# Side-chain choices in a minibinder for UPF0235 protein CJD35_18490

The starting design was a helical minibinder of 66 residues, modelled with its second and third helices against the bacterial UPF0235 protein CJD35_18490. Every structure and outcome described here was predicted by computer, and none has been confirmed by experiment.

Target sequence: MARPKVSCPPRADILALVDGAGRLPVRVTPNASADAITLATADGILHVRTTATPEGGKANEAVLKLLAAALGQPVSALELLRGSTGRNKIVRVI

Starting binder sequence: SPEERERRRLDRRYEEIYRGFLRIGDREFAGALQRYYALYRKSGSLRFMRRVLRRFARIVREAAAQ

Modelled complex:
């Protein structure tokens, strides 16, 4: 069996969750067994799983890299607005 | 029932927005809207679908203005 690639929704599905001010709420699970992005069905919050640990900003960096790759944008186009120490985060998408 | 009326209203709104994306040739967002509508049909969450349709309406409106 080939190694699975990062599971994620199409770019447009993620962009549809960005509000009119360019803000994207996400729920983060650090220390996961694999990186993944999934659509949450409840409140329309994107779930991001990362293998990175929560300490030292590593999970934050990993989340921005994963979202950037899923959107086809450089990491510098994304900014963590809220939730630097929490699992509920808000990311600006330019 | 009021719920049935709201579901019909959301169905009509979905079709309007979807046709809007087809008119401007944006297959990427048309496909995204279809996937979200399928999720709504399975879950039945009116609140979620109202929010999604507002966002897609904004997207298509802004794209059509360019």
């Amino acid at each position: 069996m080939a190694r699975p690639k990062v599971s994620c929704p199409p770019r447009a599905d993620i962009l549809a969750l960005v509000d009119g001010a360019g803000r994207l709420p996400v729920r983060v699970t650090p220390n996961a067994s694999a990186d993944a992005i999934t659509l949450a069905t409840a409140d329309g919050i994107l779930h991001v799983r990362t293998t990175a640990t929560p300490e030292g900003g590593k999970a934050n960096e990993a989340v921005l890299k994963l979202l950037a790759a899923a959107l086809g944008q450089p990491v510098s186009a994304l900014e963590l607005l809220r939730g630097s120490t929490g699992r509920n985060k808000i990311v600006r998408v330019i | 029932s009021p719920e049935e009326r709201e579901r019909r209203r959301l169905d009509r709104r979905y079709e309007e927005i979807y046709r809007g994306f087809l008119r401007i040739g944006d297959r990427e967002f048309a496909g995204a809207l279809q996937r979200y509508y399928a999720l709504y049909r399975k879950s039945g969450s009116l609140r979620f679908m109202r929010r999604v349709l507002r966002r897609f309406a904004r997207i298509v409106r802004e794209a059509a203005a360019q």

The site consisted of a short target helix, including Arg11, Ala12, Asp13, Leu15, Ala16 and Leu17, and the loops nearby. On binder helix 2, Glu28 and Arg35 formed salt bridges with target Arg11 and Asp13, respectively. Between them, Phe29 rested against target Ala12 and Leu15, and Ala32 against target Ala12 and Asp13. Binder Tyr36 hydrogen-bonded to the backbone of target Asp13 and reached target Leu17 and Leu39.

On binder helix 3, Phe48 lay against target loop residues Asp43 and Gly44, and Phe56 covered target Ala16. Binder Arg51 and Arg55 hydrogen-bonded to the target backbone at Asp43 and Leu17, respectively.

Each candidate was made by mutating the best binder so far, called the working design.

## Histidine in place of Tyr36

With histidine in place of Tyr36, the predicted complex seemed about as tightly bound. Histidine preserved the hydrogen bond to the backbone of target Asp13 and the packing against target Asp13, Leu17 and Leu39, suggesting that a smaller polar ring could do the same job. Nearby, binder Tyr40 replaced Phe48 against target Gly44. The working design kept tyrosine.

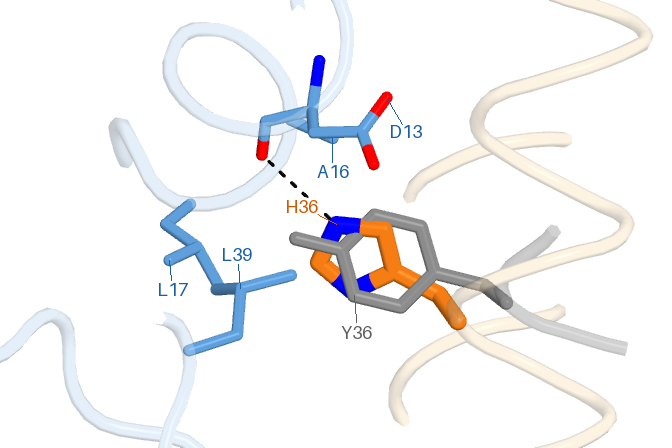
Histidine in place of Tyr36, with the old side chain gray, the new one orange, and target Asp13, Ala16, Leu17 and Leu39 blue. These views use one predicted model apiece and draw its polar contacts as dashes; the description keeps to bonds found in a majority of the models.

## Valine in place of Ile59

The candidate with valine in place of Ile59 was predicted to bind more loosely than the working design. Isoleucine, on helix 3, had only grazed target Ala16, and valine, one carbon smaller, made no lasting contact. Side-chain reach may have mattered even at this margin of the interface. Isoleucine stayed.

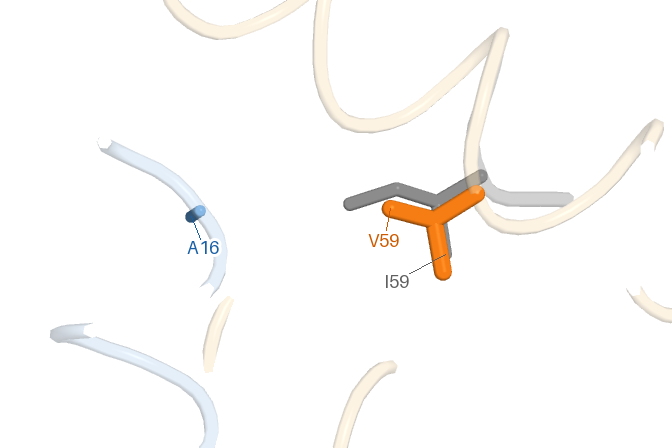
Valine in place of Ile59, beside target Ala16.

## Lysine in place of Ala63

Compared with the working design, the candidate with lysine in place of Ala63 ranked higher for predicted binding. Neither residue, near the end of helix 3, made a persistent contact with the target. Elsewhere, binder Arg58 gained a hydrogen bond to the backbone of target Val18, so the benefit may have been indirect. Lys63 was carried forward.

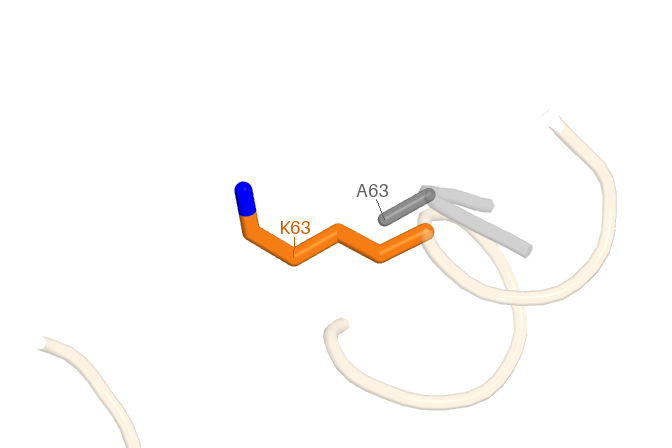
Lysine in place of Ala63, with no target residue near enough to be drawn.

## Leucines in place of Phe29 and Arg35

With leucines in place of Phe29 and Arg35, the predicted complex seemed far more loosely bound, and the binder could not be placed reliably. The pair removed the ring lying against target Ala12 and Leu15, along with an arginine that paired with target Asp13 and now also touched target Pro10. Either loss could have contributed, and neither mutation was kept.

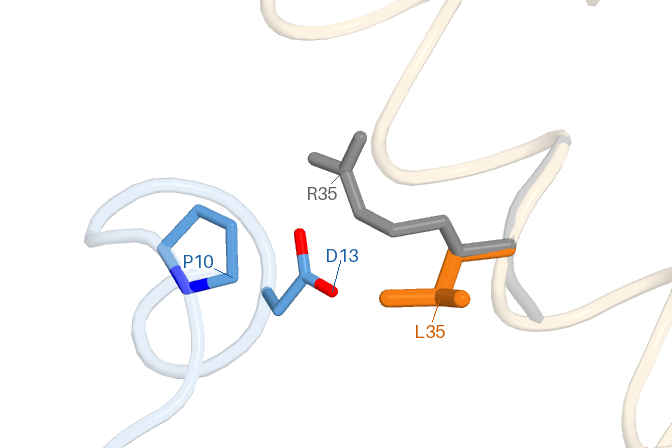
Leucine in place of Arg35, overlaid on the earlier design's pose beside target Pro10 and Asp13.

## Tyrosine in place of Phe56

Tyrosine in place of Phe56 gave a binder expected to hold far more loosely than the working design. Phenylalanine had covered the methyl group of target Ala16, whereas this candidate had no dependable bound arrangement. Tyrosine adds only a hydroxyl, but that group may have lacked room or a hydrogen-bonding partner in this nonpolar spot. The mutation was dropped.

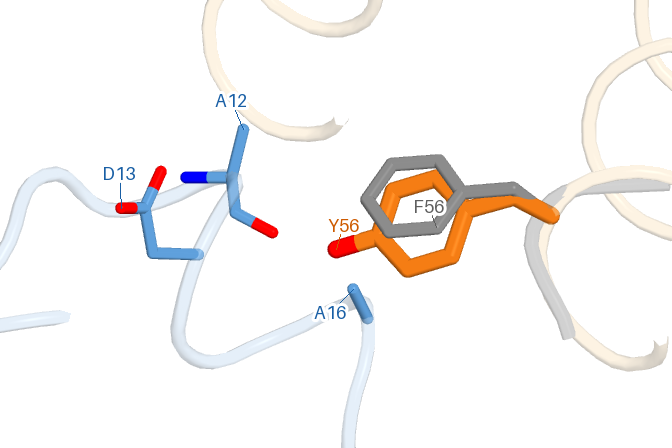
Tyrosine in place of Phe56, overlaid on the earlier pose with target Ala12, Asp13 and Ala16.

## Valine in place of Arg35

Set against the working design, the candidate with valine in place of Arg35 ranked far lower for predicted binding, and its position on the target was uncertain. Short, uncharged valine could not reproduce the salt bridge to target Asp13. Leucine had also lacked that charge in the earlier pair, making the lost salt bridge a plausible cause of both results. Arginine was retained.

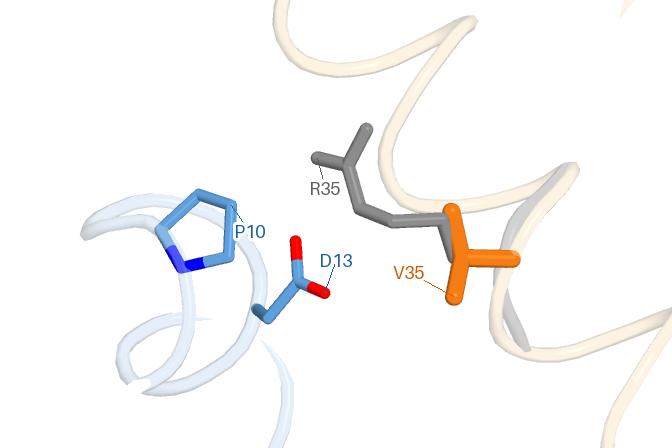
Valine in place of Arg35, superimposed on the earlier pose near target Pro10 and Asp13.

## Valine in place of Arg51

With valine in place of Arg51, the modelled complex seemed roughly as tightly bound. The hydrogen bond to the backbone of target Asp43 disappeared, and valine made no consistent contact of its own. Unlike Arg35, this binder arginine appeared dispensable. The working design was unchanged.

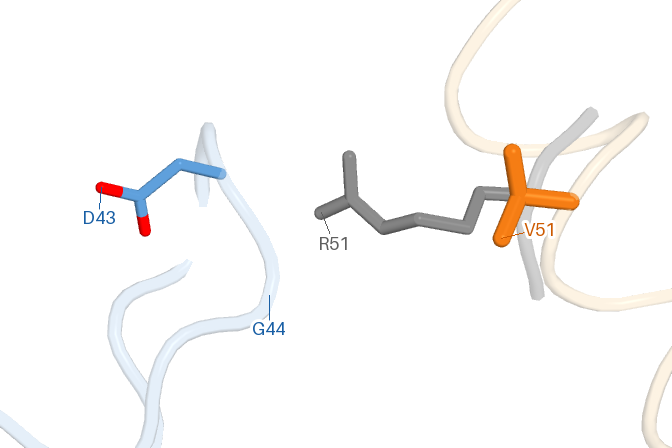
Valine in place of Arg51, with target Asp43 and Gly44.

## Serine in place of Glu28

The candidate with serine in place of Glu28 was predicted to be a looser binder than the working design. Glutamate had paired with target Arg11 and rested on target Ala12, while serine merely brushed that alanine. Serine is polar, but it probably lacked the charge and length this position needed. Glutamate stayed.

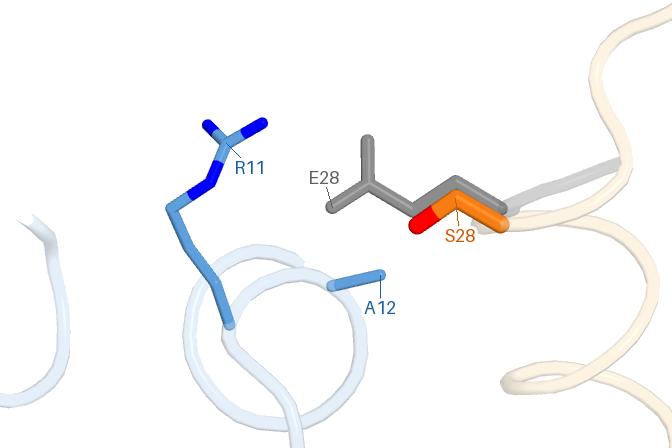
Serine in place of Glu28, beside target Arg11 and Ala12.

## Asparagine in place of Phe48

Benchmarked against the working design, asparagine in place of Phe48 ranked about equally for predicted binding. Asparagine gave up the ring's packing against target Asp43 and Gly44. Meanwhile, target Ala16 gained contacts with binder Phe29 and Ile59, and its backbone accepted a hydrogen bond from binder Arg55. These gains may have offset the loss. The mutation was not adopted.

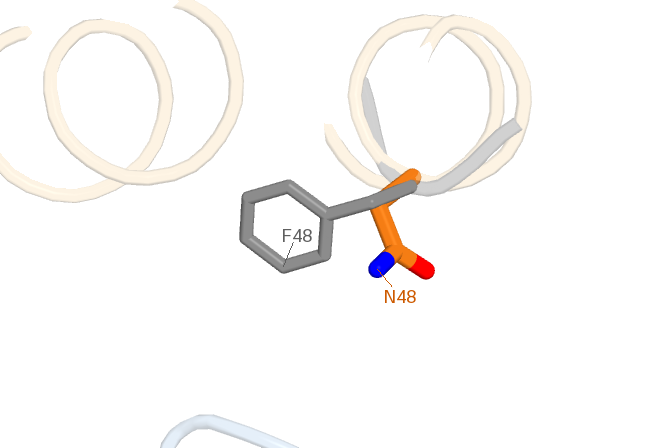
Asparagine in place of Phe48, with the old binder overlaid on the new pose and no target residue close enough to be drawn.

## Leucine in place of Phe48

With leucine in place of Phe48, the predicted complex seemed more tightly bound. Leucine stayed against target Gly44 but no longer lay against target Asp43. Binder Arg55 gained packing with target Ala16, while binder Arg58 lost its hydrogen bond to target Val18. A compact hydrophobic side chain may have fitted the loop better than the ring while keeping a contact that asparagine had lost. Leu48 joined Lys63 in the working design.

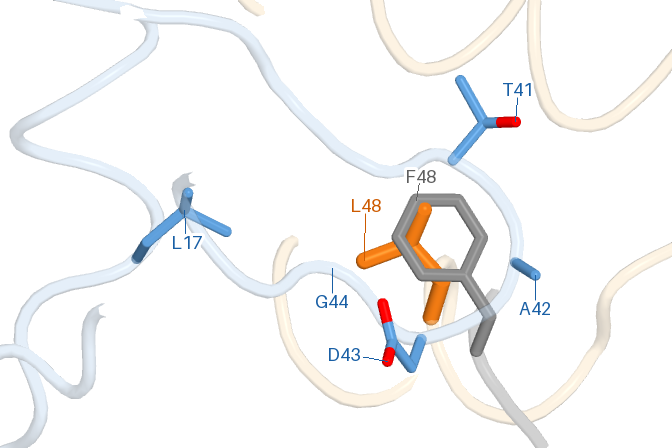
Leucine in place of Phe48, with target Leu17 and the loop from Thr41 to Gly44.

## Phenylalanine in place of Glu28

Phenylalanine in place of Glu28 was predicted to loosen binding greatly, and no reliable placement emerged. Like serine, it could not form the salt bridge with target Arg11. Its bulk near target Ala12 may explain why the penalty was larger. It was discarded.

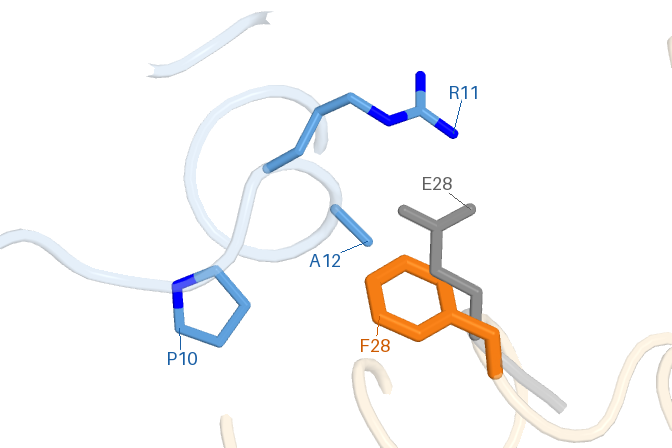
Phenylalanine in place of Glu28, overlaid on the earlier pose with target Pro10, Arg11 and Ala12.

## Asparagine in place of Arg55 and leucine in place of Phe56

Compared with the working design, the candidate with asparagine in place of Arg55 and leucine in place of Phe56 ranked higher for predicted binding. By this stage, Arg55 hydrogen-bonded to the target backbone at Leu15 and Val18 and lay against target Ala16 and Val18. The shorter asparagine bonded to the backbone of target Ala16 and Val18, and both new side chains rested on that alanine.

Binder Arg58 also regained its bond to target Val18 and settled against target Gly20, while binder Arg51 gained packing with target Leu17. Smaller side chains may have let helix 3 sit more snugly, although neither mutation could be credited alone. Both were carried forward.

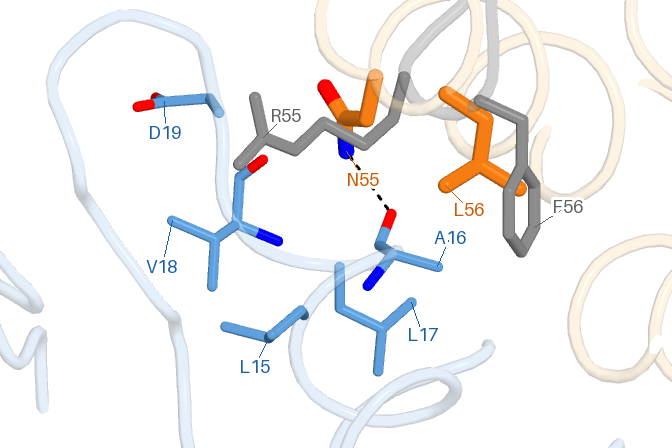
Asparagine in place of Arg55 and leucine in place of Phe56, beside target residues Leu15 through Asp19.

## Arginine in place of Ile59

With arginine in place of Ile59, the modelled complex seemed about as tightly bound. Isoleucine now lightly touched target Leu15, and arginine grazed both target Leu15 and Val18. Taken with the valine result, this suggested that reaching the target mattered more here than charge. The working design kept isoleucine.

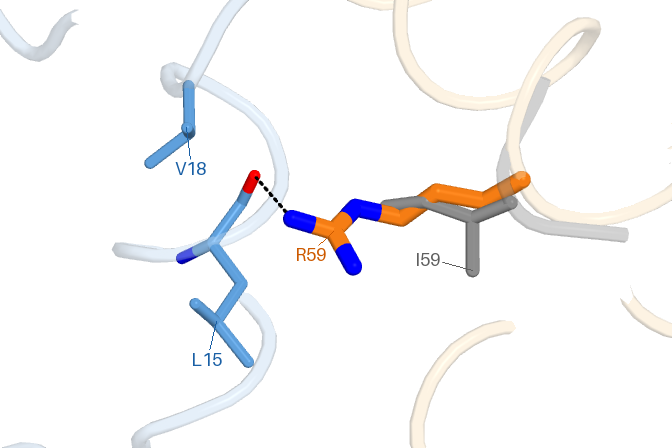
Arginine in place of Ile59, near target Leu15 and Val18.

## Tyrosine in place of Val52 and valine in place of Ile59

The candidate with tyrosine in place of Val52 and valine in place of Ile59 was expected to bind more loosely than the working design. Val52 had skimmed target Ala16 and Leu17, and tyrosine pressed more fully against that leucine. However, binder Leu48, Arg51 and Asn55 lost their packing with target Gly44, Leu17 and Ala16, respectively, and position 59 lost touch with the target.

The ring may have displaced its neighbors, but Val59 had already been unfavorable alone, so tyrosine's share was unclear. Neither mutation was kept.

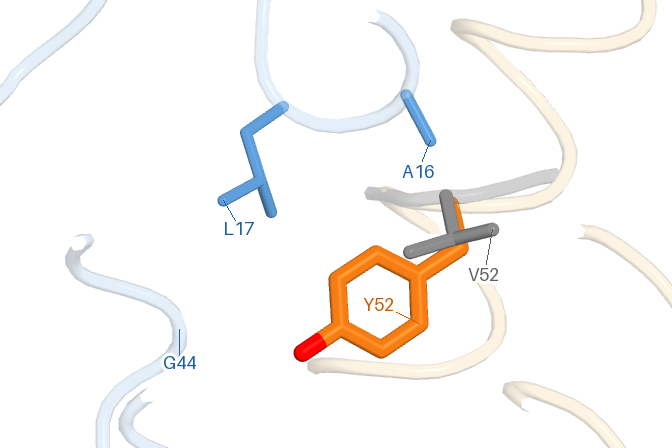
Tyrosine in place of Val52, with target Ala16, Leu17 and Gly44.

## Glutamine in place of Arg51

Set against the working design, glutamine in place of Arg51 ranked about equally for predicted binding. Arginine now lay against target Leu17 and hydrogen-bonded to the target backbone at Leu17 and Gly44. Glutamine kept only a glancing contact with the leucine. As with valine, the lost bonding seemed to matter little, perhaps because water could satisfy those backbone groups. Arginine remained.

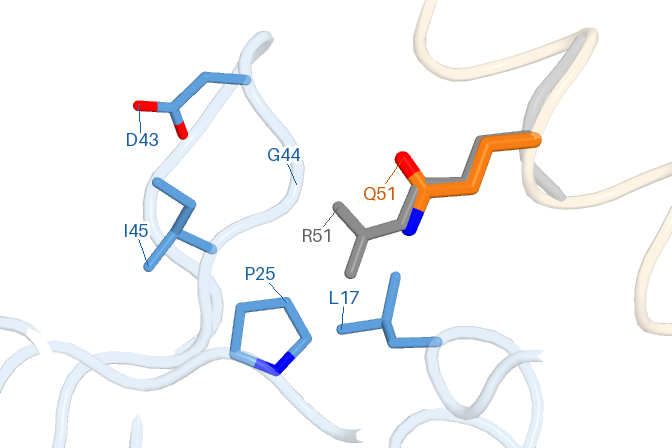
Glutamine in place of Arg51, with target Leu17, Pro25, Asp43, Gly44 and Ile45.

## Methionine in place of Tyr36 and lysine in place of Val52

With methionine in place of Tyr36 and lysine in place of Val52, the predicted complex seemed more loosely bound. Tyrosine had spanned target Asp13, Ala16, Leu17 and Leu39. Methionine retained only the target Leu17 contact and lost the backbone hydrogen bond to target Asp13. Lysine, reaching farther than valine, lay against target Leu17 and Gly44 and bonded to the glycine's backbone.

Binder Phe29 gained contact with target Ala16, but binder Leu48 parted from target Gly44 and binder Arg51 from target Leu17. The new contacts apparently did not repay the losses, though the two mutations' effects could not be separated. The pair was set aside.

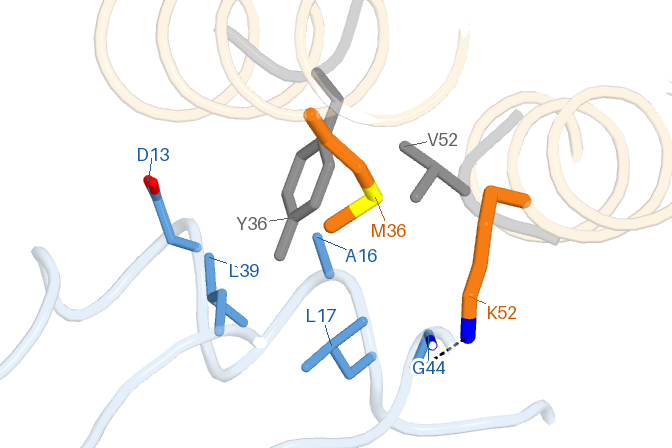
Methionine in place of Tyr36 and lysine in place of Val52, with target Asp13, Ala16, Leu17, Leu39 and Gly44.

## Tryptophan in place of Phe29 and leucine in place of Ala32

Tryptophan in place of Phe29 and leucine in place of Ala32 gave a binder predicted to be far looser than the working design, with no trustworthy placement. Both original residues had rested against target Ala12, so enlarging them together may have overcrowded the target helix. Either could have been responsible, and both were dropped.

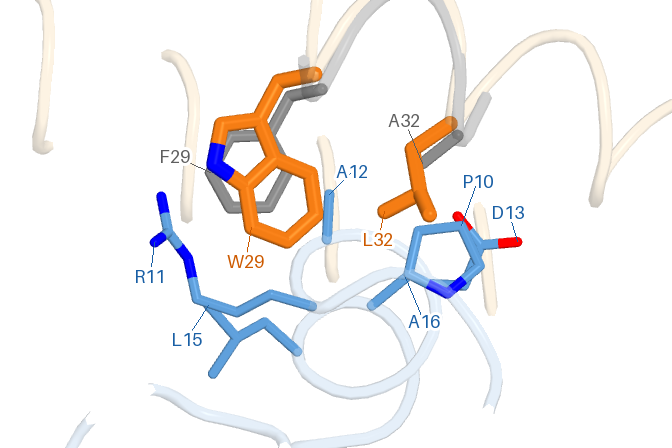
Tryptophan in place of Phe29 and leucine in place of Ala32, overlaid on the earlier pose with target Pro10 through Asp13, Leu15 and Ala16.

## Glutamine in place of Phe29 and phenylalanine in place of Asn55

Benchmarked against the working design, the candidate with glutamine in place of Phe29 and phenylalanine in place of Asn55 ranked far lower for predicted binding, and its bound arrangement was unresolved. A polar amide replaced the ring covering target Ala12 and Leu15, while a ring replaced the amide bonded to the backbone of target Ala16 and Val18. Each was a plausible chemical mismatch, but neither was tested alone. Neither was kept.

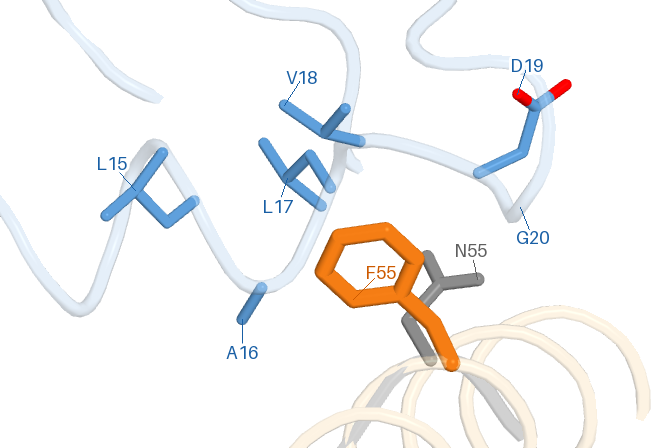
Phenylalanine in place of Asn55, superimposed on the earlier pose with target residues Leu15 through Gly20.

## Phenylalanine in place of Ala32

With phenylalanine in place of Ala32, the predicted complex seemed far more loosely bound, and the binder had no well-defined position. Alanine's methyl group had fitted against target Ala12 and Asp13, where there was probably no room for a ring. This agreed with the crowding proposed for the pair containing Leu32. Alanine stayed.

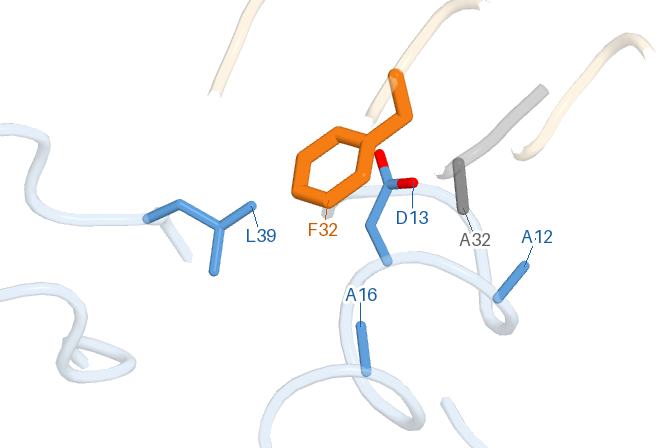
Phenylalanine in place of Ala32, overlaid on the earlier pose with target Ala12, Asp13, Ala16 and Leu39.

## The final design and what the predictions favor

The best design carried leucine in place of Phe48, asparagine in place of Arg55, leucine in place of Phe56 and lysine in place of Ala63, all on helix 3. It ranked far above the starting design for predicted binding, and its interface was modelled with confidence.

Final binder sequence: SPEERERRRLDRRYEEIYRGFLRIGDREFAGALQRYYALYRKSGSLRLMRRVLRNLARIVREKAAQ

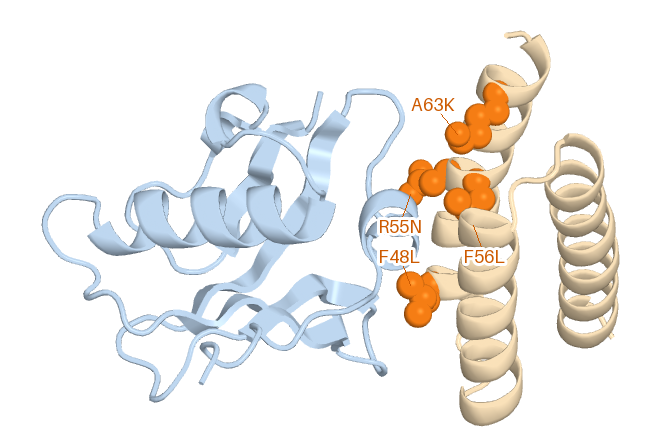
The final complex, with the target pale blue, the binder pale orange and the side chains that differ from the start as orange spheres.

On binder helix 2, the predictions favored complementary charges around a close-fitting center: acidic Glu28 opposite target Arg11, basic Arg35 opposite target Asp13, and small Ala32 between them. Position 36 suited a ring able to hydrogen-bond, either tyrosine or histidine. Phe29 appeared worth keeping against target Ala12 and Leu15, although it was only ever mutated alongside another residue.

On binder helix 3, they favored Leu48 against target Gly44, and Asn55 together with Leu56 over target Ala16, with Asn55 and Arg58 bonding to the target backbone. Lys63 helped without a steady contact of its own, and position 51 tolerated both valine and glutamine. The changes to avoid, by these predictions, were removing either salt bridge, adding bulk at binder position 32, placing tyrosine at 56 and shortening Ile59 to valine. Larger residues at 52 also warranted caution, though that evidence came only from paired mutations.